# Nanobody side chains at a hydrophobic site with a charged rim

The target, a dinitrogenase iron-molybdenum cofactor biosynthesis domain-containing protein, poses a problem of mixed chemistry. Its strands present hydrophobic side chains, while the loops around them carry charged and polar groups. A binder must cover the first without stranding the second away from water. Here the binder is a 125-residue nanobody, and each variant is made from, and compared with, the current lead. All structures are computational predictions, and every outcome is a computed score of the interface, not a measurement.

Target sequence: MKIAVASEKNDIKAEIYPTAGRAPYYLIFEDKKLIKSIKNPFAIGGGGAGYGVIQMLSNENVDLVISGNFGPNMITVLKEKEMKYTIIDYTAKSRSRSKAIA

Starting nanobody: QVQLVESGGGSVQAGGSLRLSCAASGQTSNILIMGWFRQAPGKEREGVAALLAEVGLTYYADSVKGRFTVSLDNAKNTVYLQMNSLKPEDTALYYCAALVILDFSSGGLELYLYWGQGTQVTVSA

Predicted structure:
């Protein structure tokens, strides 16, 4: 299982980045080990960053994306691509089980 | 199944410190993330701090950065929240949470979020 984490820095001691589309780095883990670090080419620039990030992570065969948050358009694309995701800065008025959907 | 038990809540004056603990028990080997949420009366529950288990990456809400520190004792499956320089606005019910990876032989990855019962933190002026 490959897990991509939105990160402020190219460092496993960094903080998880609050918004997935503009994260400076993505750290990719397999079997609890860092296997790759990607400087996000979509962190700077115009629209479509969320889609670009998801396509990039899909090409890396990422199964799960972790970030502080995801925008609603980005969540739509994650679901369309069947890429699972986890929101760390989750706020909910009612408890709901987050299914990272196959 | 995972059970979470918080402790360490209480009352403290502004500027004081508290340390919350959350012990996880049961099938703890698949815990991906452990963290803390809080809810003040009349407000939505919000994330406070979290840690990606066995990897070390952390998350902090802007309102607590520099004051709160999350840490994990892997041997005890216990996450801590060190809260320094407490303010009255930190008054809330604090919940421990654990995000667990479930294995399915049918080829799907599923995540399950377990919650503790909460521990009250009260900060007086």

Numbering runs sequentially along each chain and follows no antibody scheme. Changes are always in the binder.

## The CDR2 strand and the start of CDR3

L57I alters a CDR2 leucine that lies among target V5, I12, I16, L27 and F29. The variant is far inferior by the score, and no reliable bound arrangement is predicted. Isoleucine is as hydrophobic as leucine but branches next to the backbone, which suggests that this pocket is sensitive to shape.

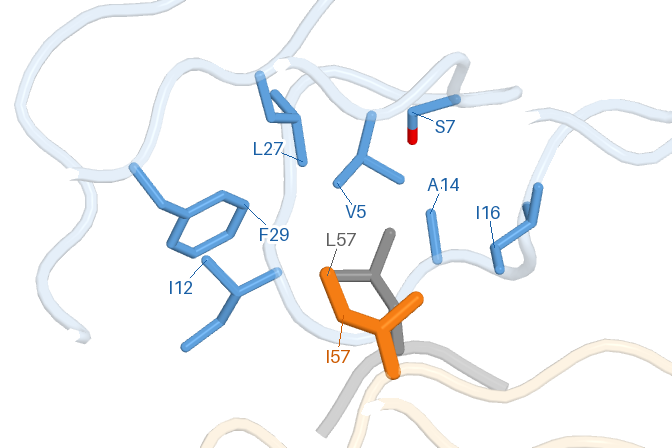
L57I near target V5, I12, I16, L27 and F29, with the old side chain gray, the new one orange and target residues blue. Here and below, any dashes link polar atoms that lie close in one sampled model; the description keeps to bonds found in a majority of the models.

L99V shortens a CDR3 residue that rests against target T86. The score is essentially unchanged, and the lead stays. Valine only grazes target Y90, but binder L111 takes up T86 and other contacts appear in CDR2, perhaps offsetting the loss.

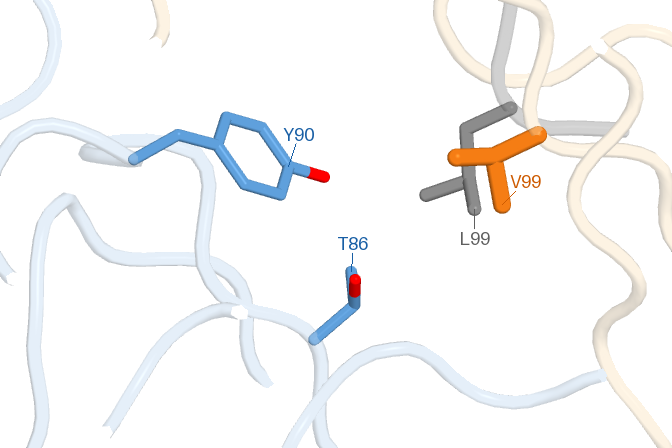
L99V with target T86 and Y90.

L57M returns to the hydrophobic pocket, paired with Y112M at a CDR3 position that has no stable target contact. This variant is superior and becomes the current lead. M57 meets target V5, I16, L27 and F29, while M112 stays off the target. Binder V55 reaches target K32 as binder E54 loses its salt bridge there. An unbranched, flexible chain may suit the pocket, though the two changes cannot be credited separately.

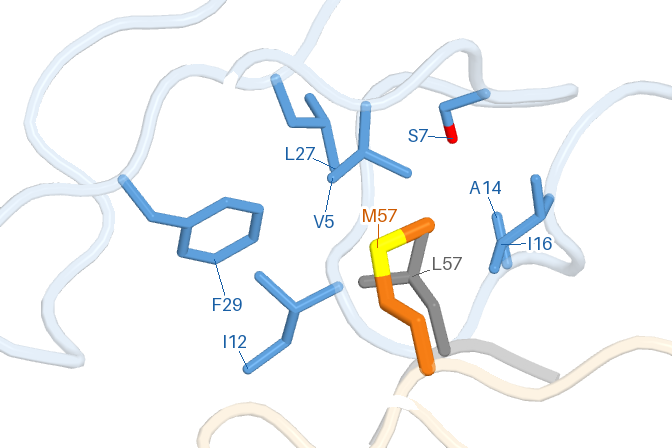
L57M among target V5, I12, I16, L27 and F29.

Next door, T58P replaces a threonine whose backbone hydrogen-bonds to the backbone of target I16. By the score the proline is superior, and it is carried forward. The hydrogen bond survives and the ring leans on target E15. Elsewhere, binder S29 and E54 make polar contacts with target K32. Proline probably holds this stretch in a shape suited to backbone pairing.

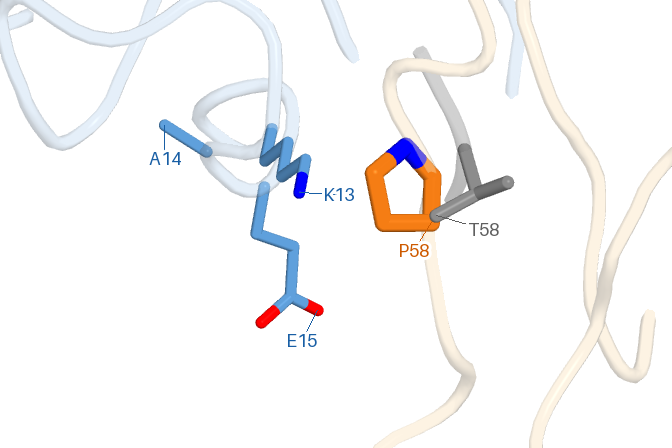
T58P beside target K13, A14 and E15.

## Position 59 and the CDR3 loop

Y59R and F104I come together. In CDR2, Y59 lies against target I16, P18, G68 and I88 and hydrogen-bonds to D89; in CDR3, F104 covers target M1 and D63. The pair proves inferior. R59 forms hydrogen bonds to target I88 and Y90 but gives up I16 and D89, and I104 has no lasting contact. Either loss could be responsible.

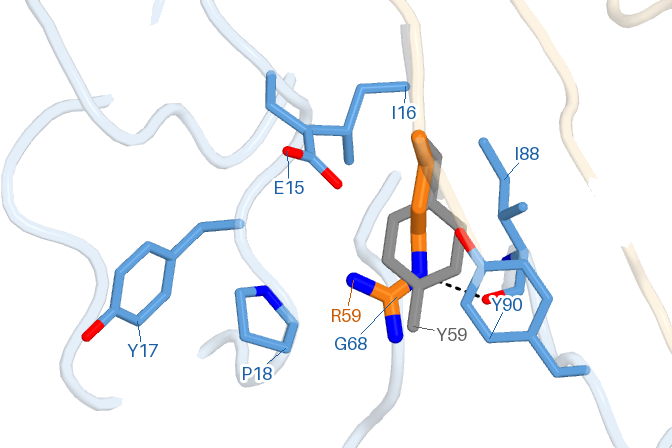
Y59R with target I16, P18, G68, I88 and Y90.

L99G removes a side chain that now just brushes target T86 and Y90, while F104H replaces the ring on target M1 and D63. The result is far inferior by the score. Neither new residue holds the target, and binder L109 leaves target L64. Glycine may loosen CDR3 while the more polar histidine fails to secure it, but their shares are unknown.

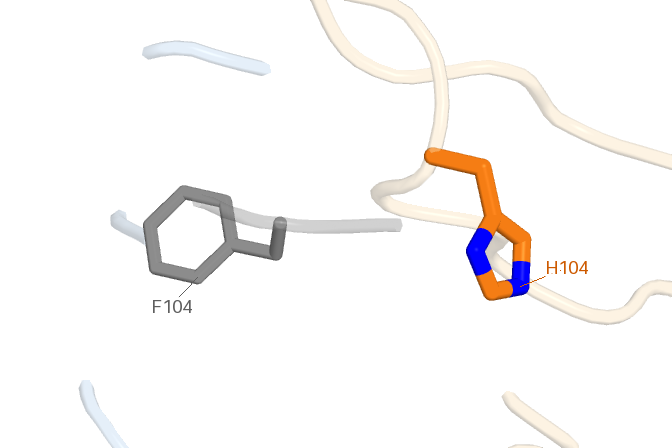
F104H, with the old binder laid onto the new pose and no target residue close enough to draw.

F104M changes the same ring, this time with L113F at a CDR3 leucine that makes no consistent contact. The score places this variant as inferior to the lead. M104 keeps target M1 but not D63, and F113 reaches target Y90. The loss at 104 may outweigh the new contact, although the pair leaves that open.

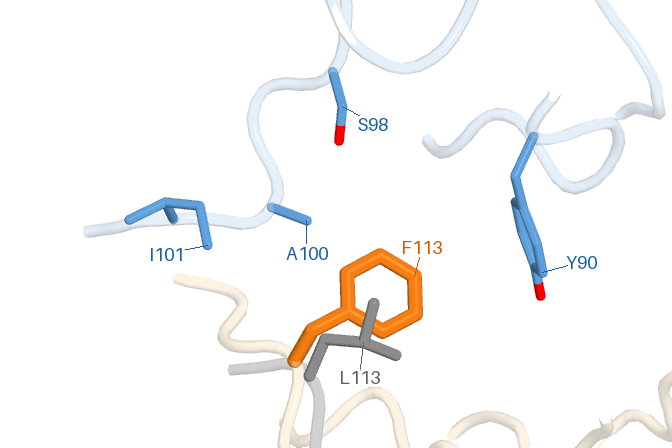
L113F near target Y90, S98, A100 and I101.

S29G alters a CDR1 serine that has a backbone hydrogen bond with target K32, and L111Y enlarges a CDR3 leucine touching target A100. Together they are inferior. G29 loses its contact, while Y111 lies along target S98 and K99 and hydrogen-bonds to the K99 backbone. Binder L109 again leaves target L64, so the new polar contact may come at the expense of the loop's fit.

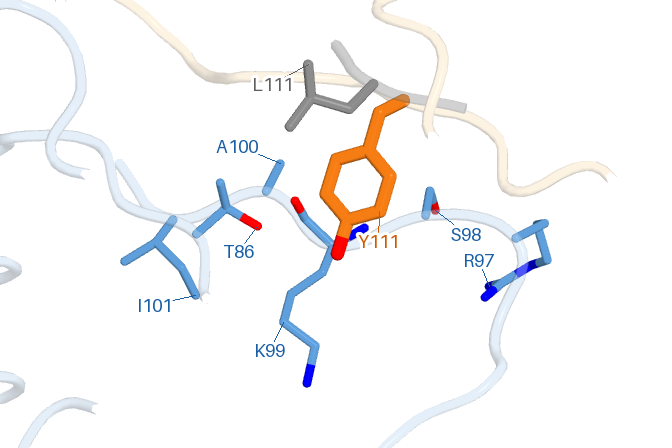
L111Y near target T86, S98, K99 and A100.

F104P, made alone, replaces the phenylalanine over target M1 and D63. It is inferior by the score. Proline does not reach the target, and binder L109 moving onto M1 does not compensate. Every replacement at 104 loses some or all of the ring's contacts, so a broad hydrophobic face seems useful here.

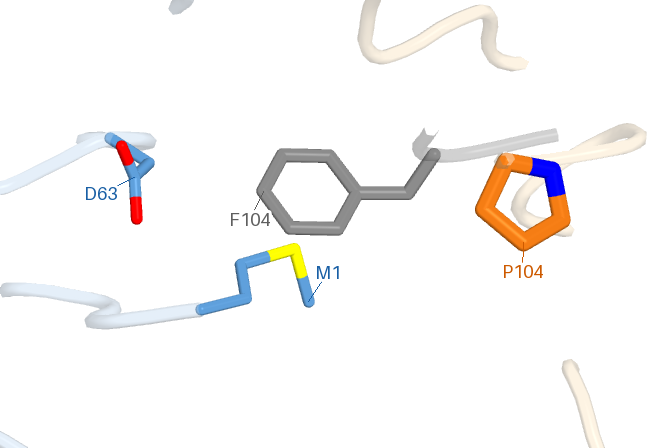
F104P with target M1 and D63.

Y59R is now made singly, removing the tyrosine that spans target I16, P18, G68, I88 and D89. The score again comes out inferior. Arginine bonds to the backbone of target I88 but abandons I16 and D89, and binder F37 and A50 lose target Y90 and I88. Even with an aspartate nearby, a positive charge appears a poor substitute for a ring bearing a hydroxyl.

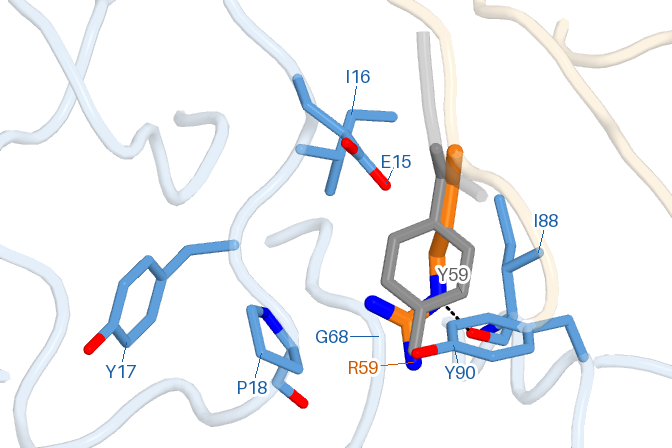
Y59R among target I16, P18, G68, I88 and Y90.

## The two flanks of the hydrophobic surface

E54F replaces a CDR2 glutamate that forms a salt bridge with target K32. The variant is superior by the score and takes over as the current lead. F54 lies against target F29 and K32, and binder V55 gains target I12. An exposed salt bridge is often worth little because water competes for both charges, whereas a ring can bury both F29 and the lysine's hydrocarbon stem.

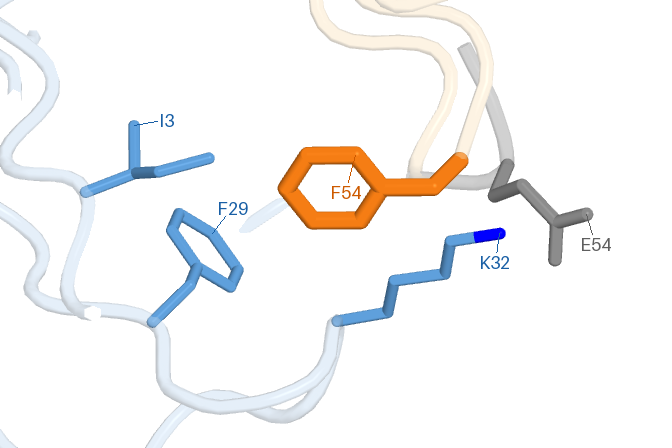
E54F with target I3, F29 and K32.

In CDR3, L111F enlarges a leucine that at this stage only skims target L64 and T86. This too is superior, and the lead adopts it. F111 makes fuller contact with both and with target A100, while binder L52 gains target I16. The larger nonpolar side chain plausibly fills space that leucine leaves open.

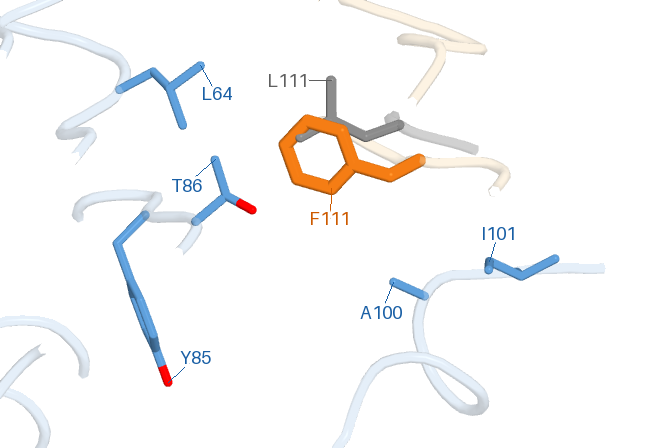
L111F near target L64, T86 and A100.

L52V shortens a CDR2 leucine touching target V5, I16 and I66, and Y59M replaces the tyrosine bonded to target D89. The combination scores as inferior. V52 retains only I66, M59 loses I16 and D89, and binder M57 and F111 slip off target F29 and T86. Both changes uncover I16, a likely cost, though neither is isolated.

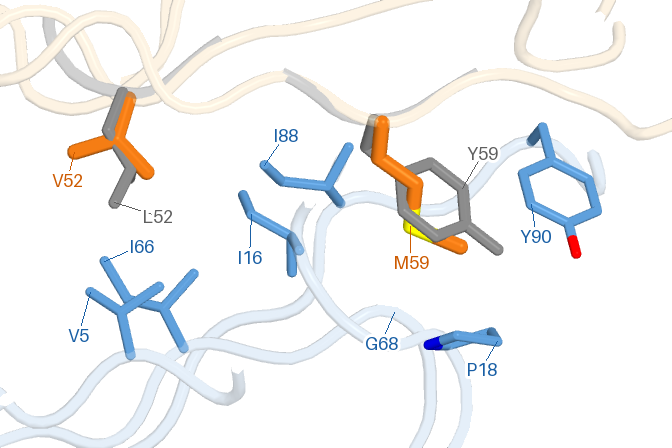
Y59M and L52V with target V5, I16, P18, I66, I88 and Y90.

## The end of CDR3 and the periphery

F111L takes away the ring on target L64, T86 and A100, while L113F changes a leucine now touching target I101. By the score this variant is superior, and it becomes the current lead. L111 keeps T86, and F113 settles against target Y90. With 111 restored, the design differs from the earlier E54F lead only by L113F, so that change is favorable in this background. Aromatic contact with Y90 is the likely reason.

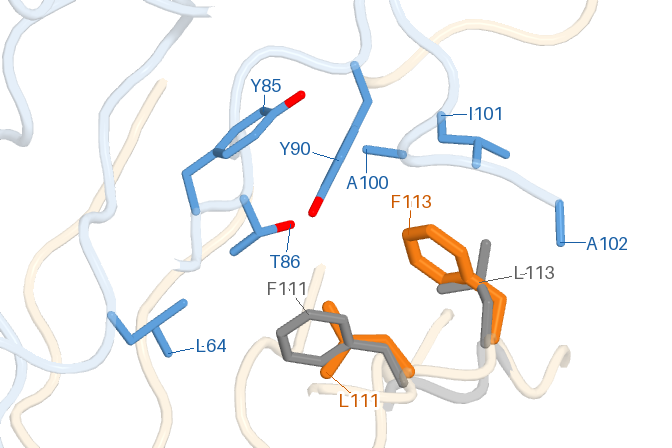
F111L and L113F near target L64, T86, Y90, A100 and I101.

F113V puts a small branched residue in place of the ring on target Y90. The outcome is inferior. The binder shifts, and valine only glances off target S98 and K99. Binder G47 loses its backbone hydrogen bond with Y90, and binder L52 and L111 lose target I66 and T86. The ring apparently helps to position the whole nanobody.

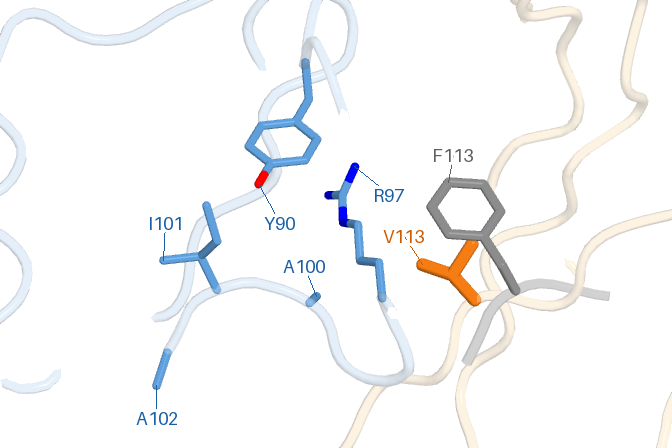
F113V near target Y90, R97, A100 and I101.

F113K replaces that same Y90 contact with a long, charged chain. The score is far inferior. Lysine still touches target Y90, yet the same backbone bond from binder G47 disappears, as does the contact between binder L111 and target T86. Reaching Y90 is evidently not enough, and the charge may also sit badly near the target's lysine- and arginine-rich tail.

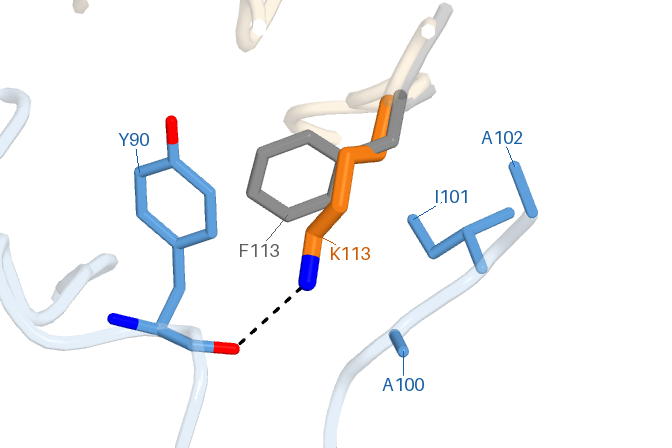
F113K near target Y90, A100, I101 and A102.

S29R changes a serine now at the fringe of target K32, and G107T adds a side chain at a CDR3 glycine with no regular contact. The score is about level, so neither is kept. R29 only brushes target K32, and T107 does the same with target K84. Both seem too peripheral to matter much here.

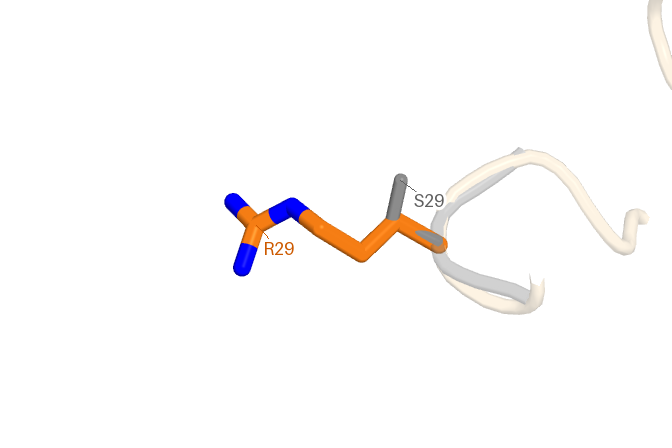
S29R, with no target residue close enough to draw.

## The assembled interface

The best design overall is the lead produced by F111L and L113F. Relative to the start it carries E54F, L57M, T58P, Y112M and L113F. It is far superior by the score, and its interface is predicted with confidence.

Final nanobody: QVQLVESGGGSVQAGGSLRLSCAASGQTSNILIMGWFRQAPGKEREGVAALLAFVGMPYYADSVKGRFTVSLDNAKNTVYLQMNSLKPEDTALYYCAALVILDFSSGGLELMFYWGQGTQVTVSA

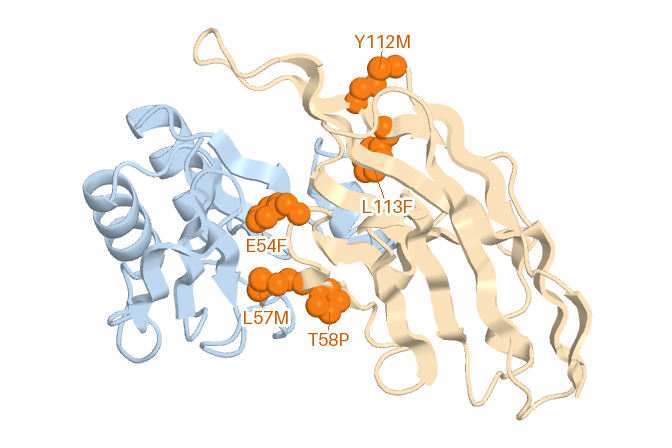
The whole final complex, with the target pale blue, the binder pale orange and side chains that differ from the start as orange spheres.

## What this target wants from a binder

The predictions favor a largely hydrophobic CDR2 over target V5, I12, I16, L27 and F29. That means methionine or leucine at binder 57, phenylalanine at 54 against target F29 and K32, and probably leucine at 52. Proline at 58 suits the backbone pairing with target I16, and tyrosine at 59 combines nonpolar coverage with a hydrogen bond to target D89.

In CDR3 they favor phenylalanine at 104, over target M1 and D63, and at 113, against target Y90, which also pairs with the backbone of framework G47. Position 111 takes leucine or phenylalanine near target T86, although rings at both 111 and 113 remain untested. M112 has no demonstrated role of its own.

The predictions argue against isoleucine at 57, arginine at 59, proline at 104, and valine or especially lysine at 113. Across these variants, well-fitted nonpolar side chains that preserve the backbone hydrogen bonds fare better than added charges.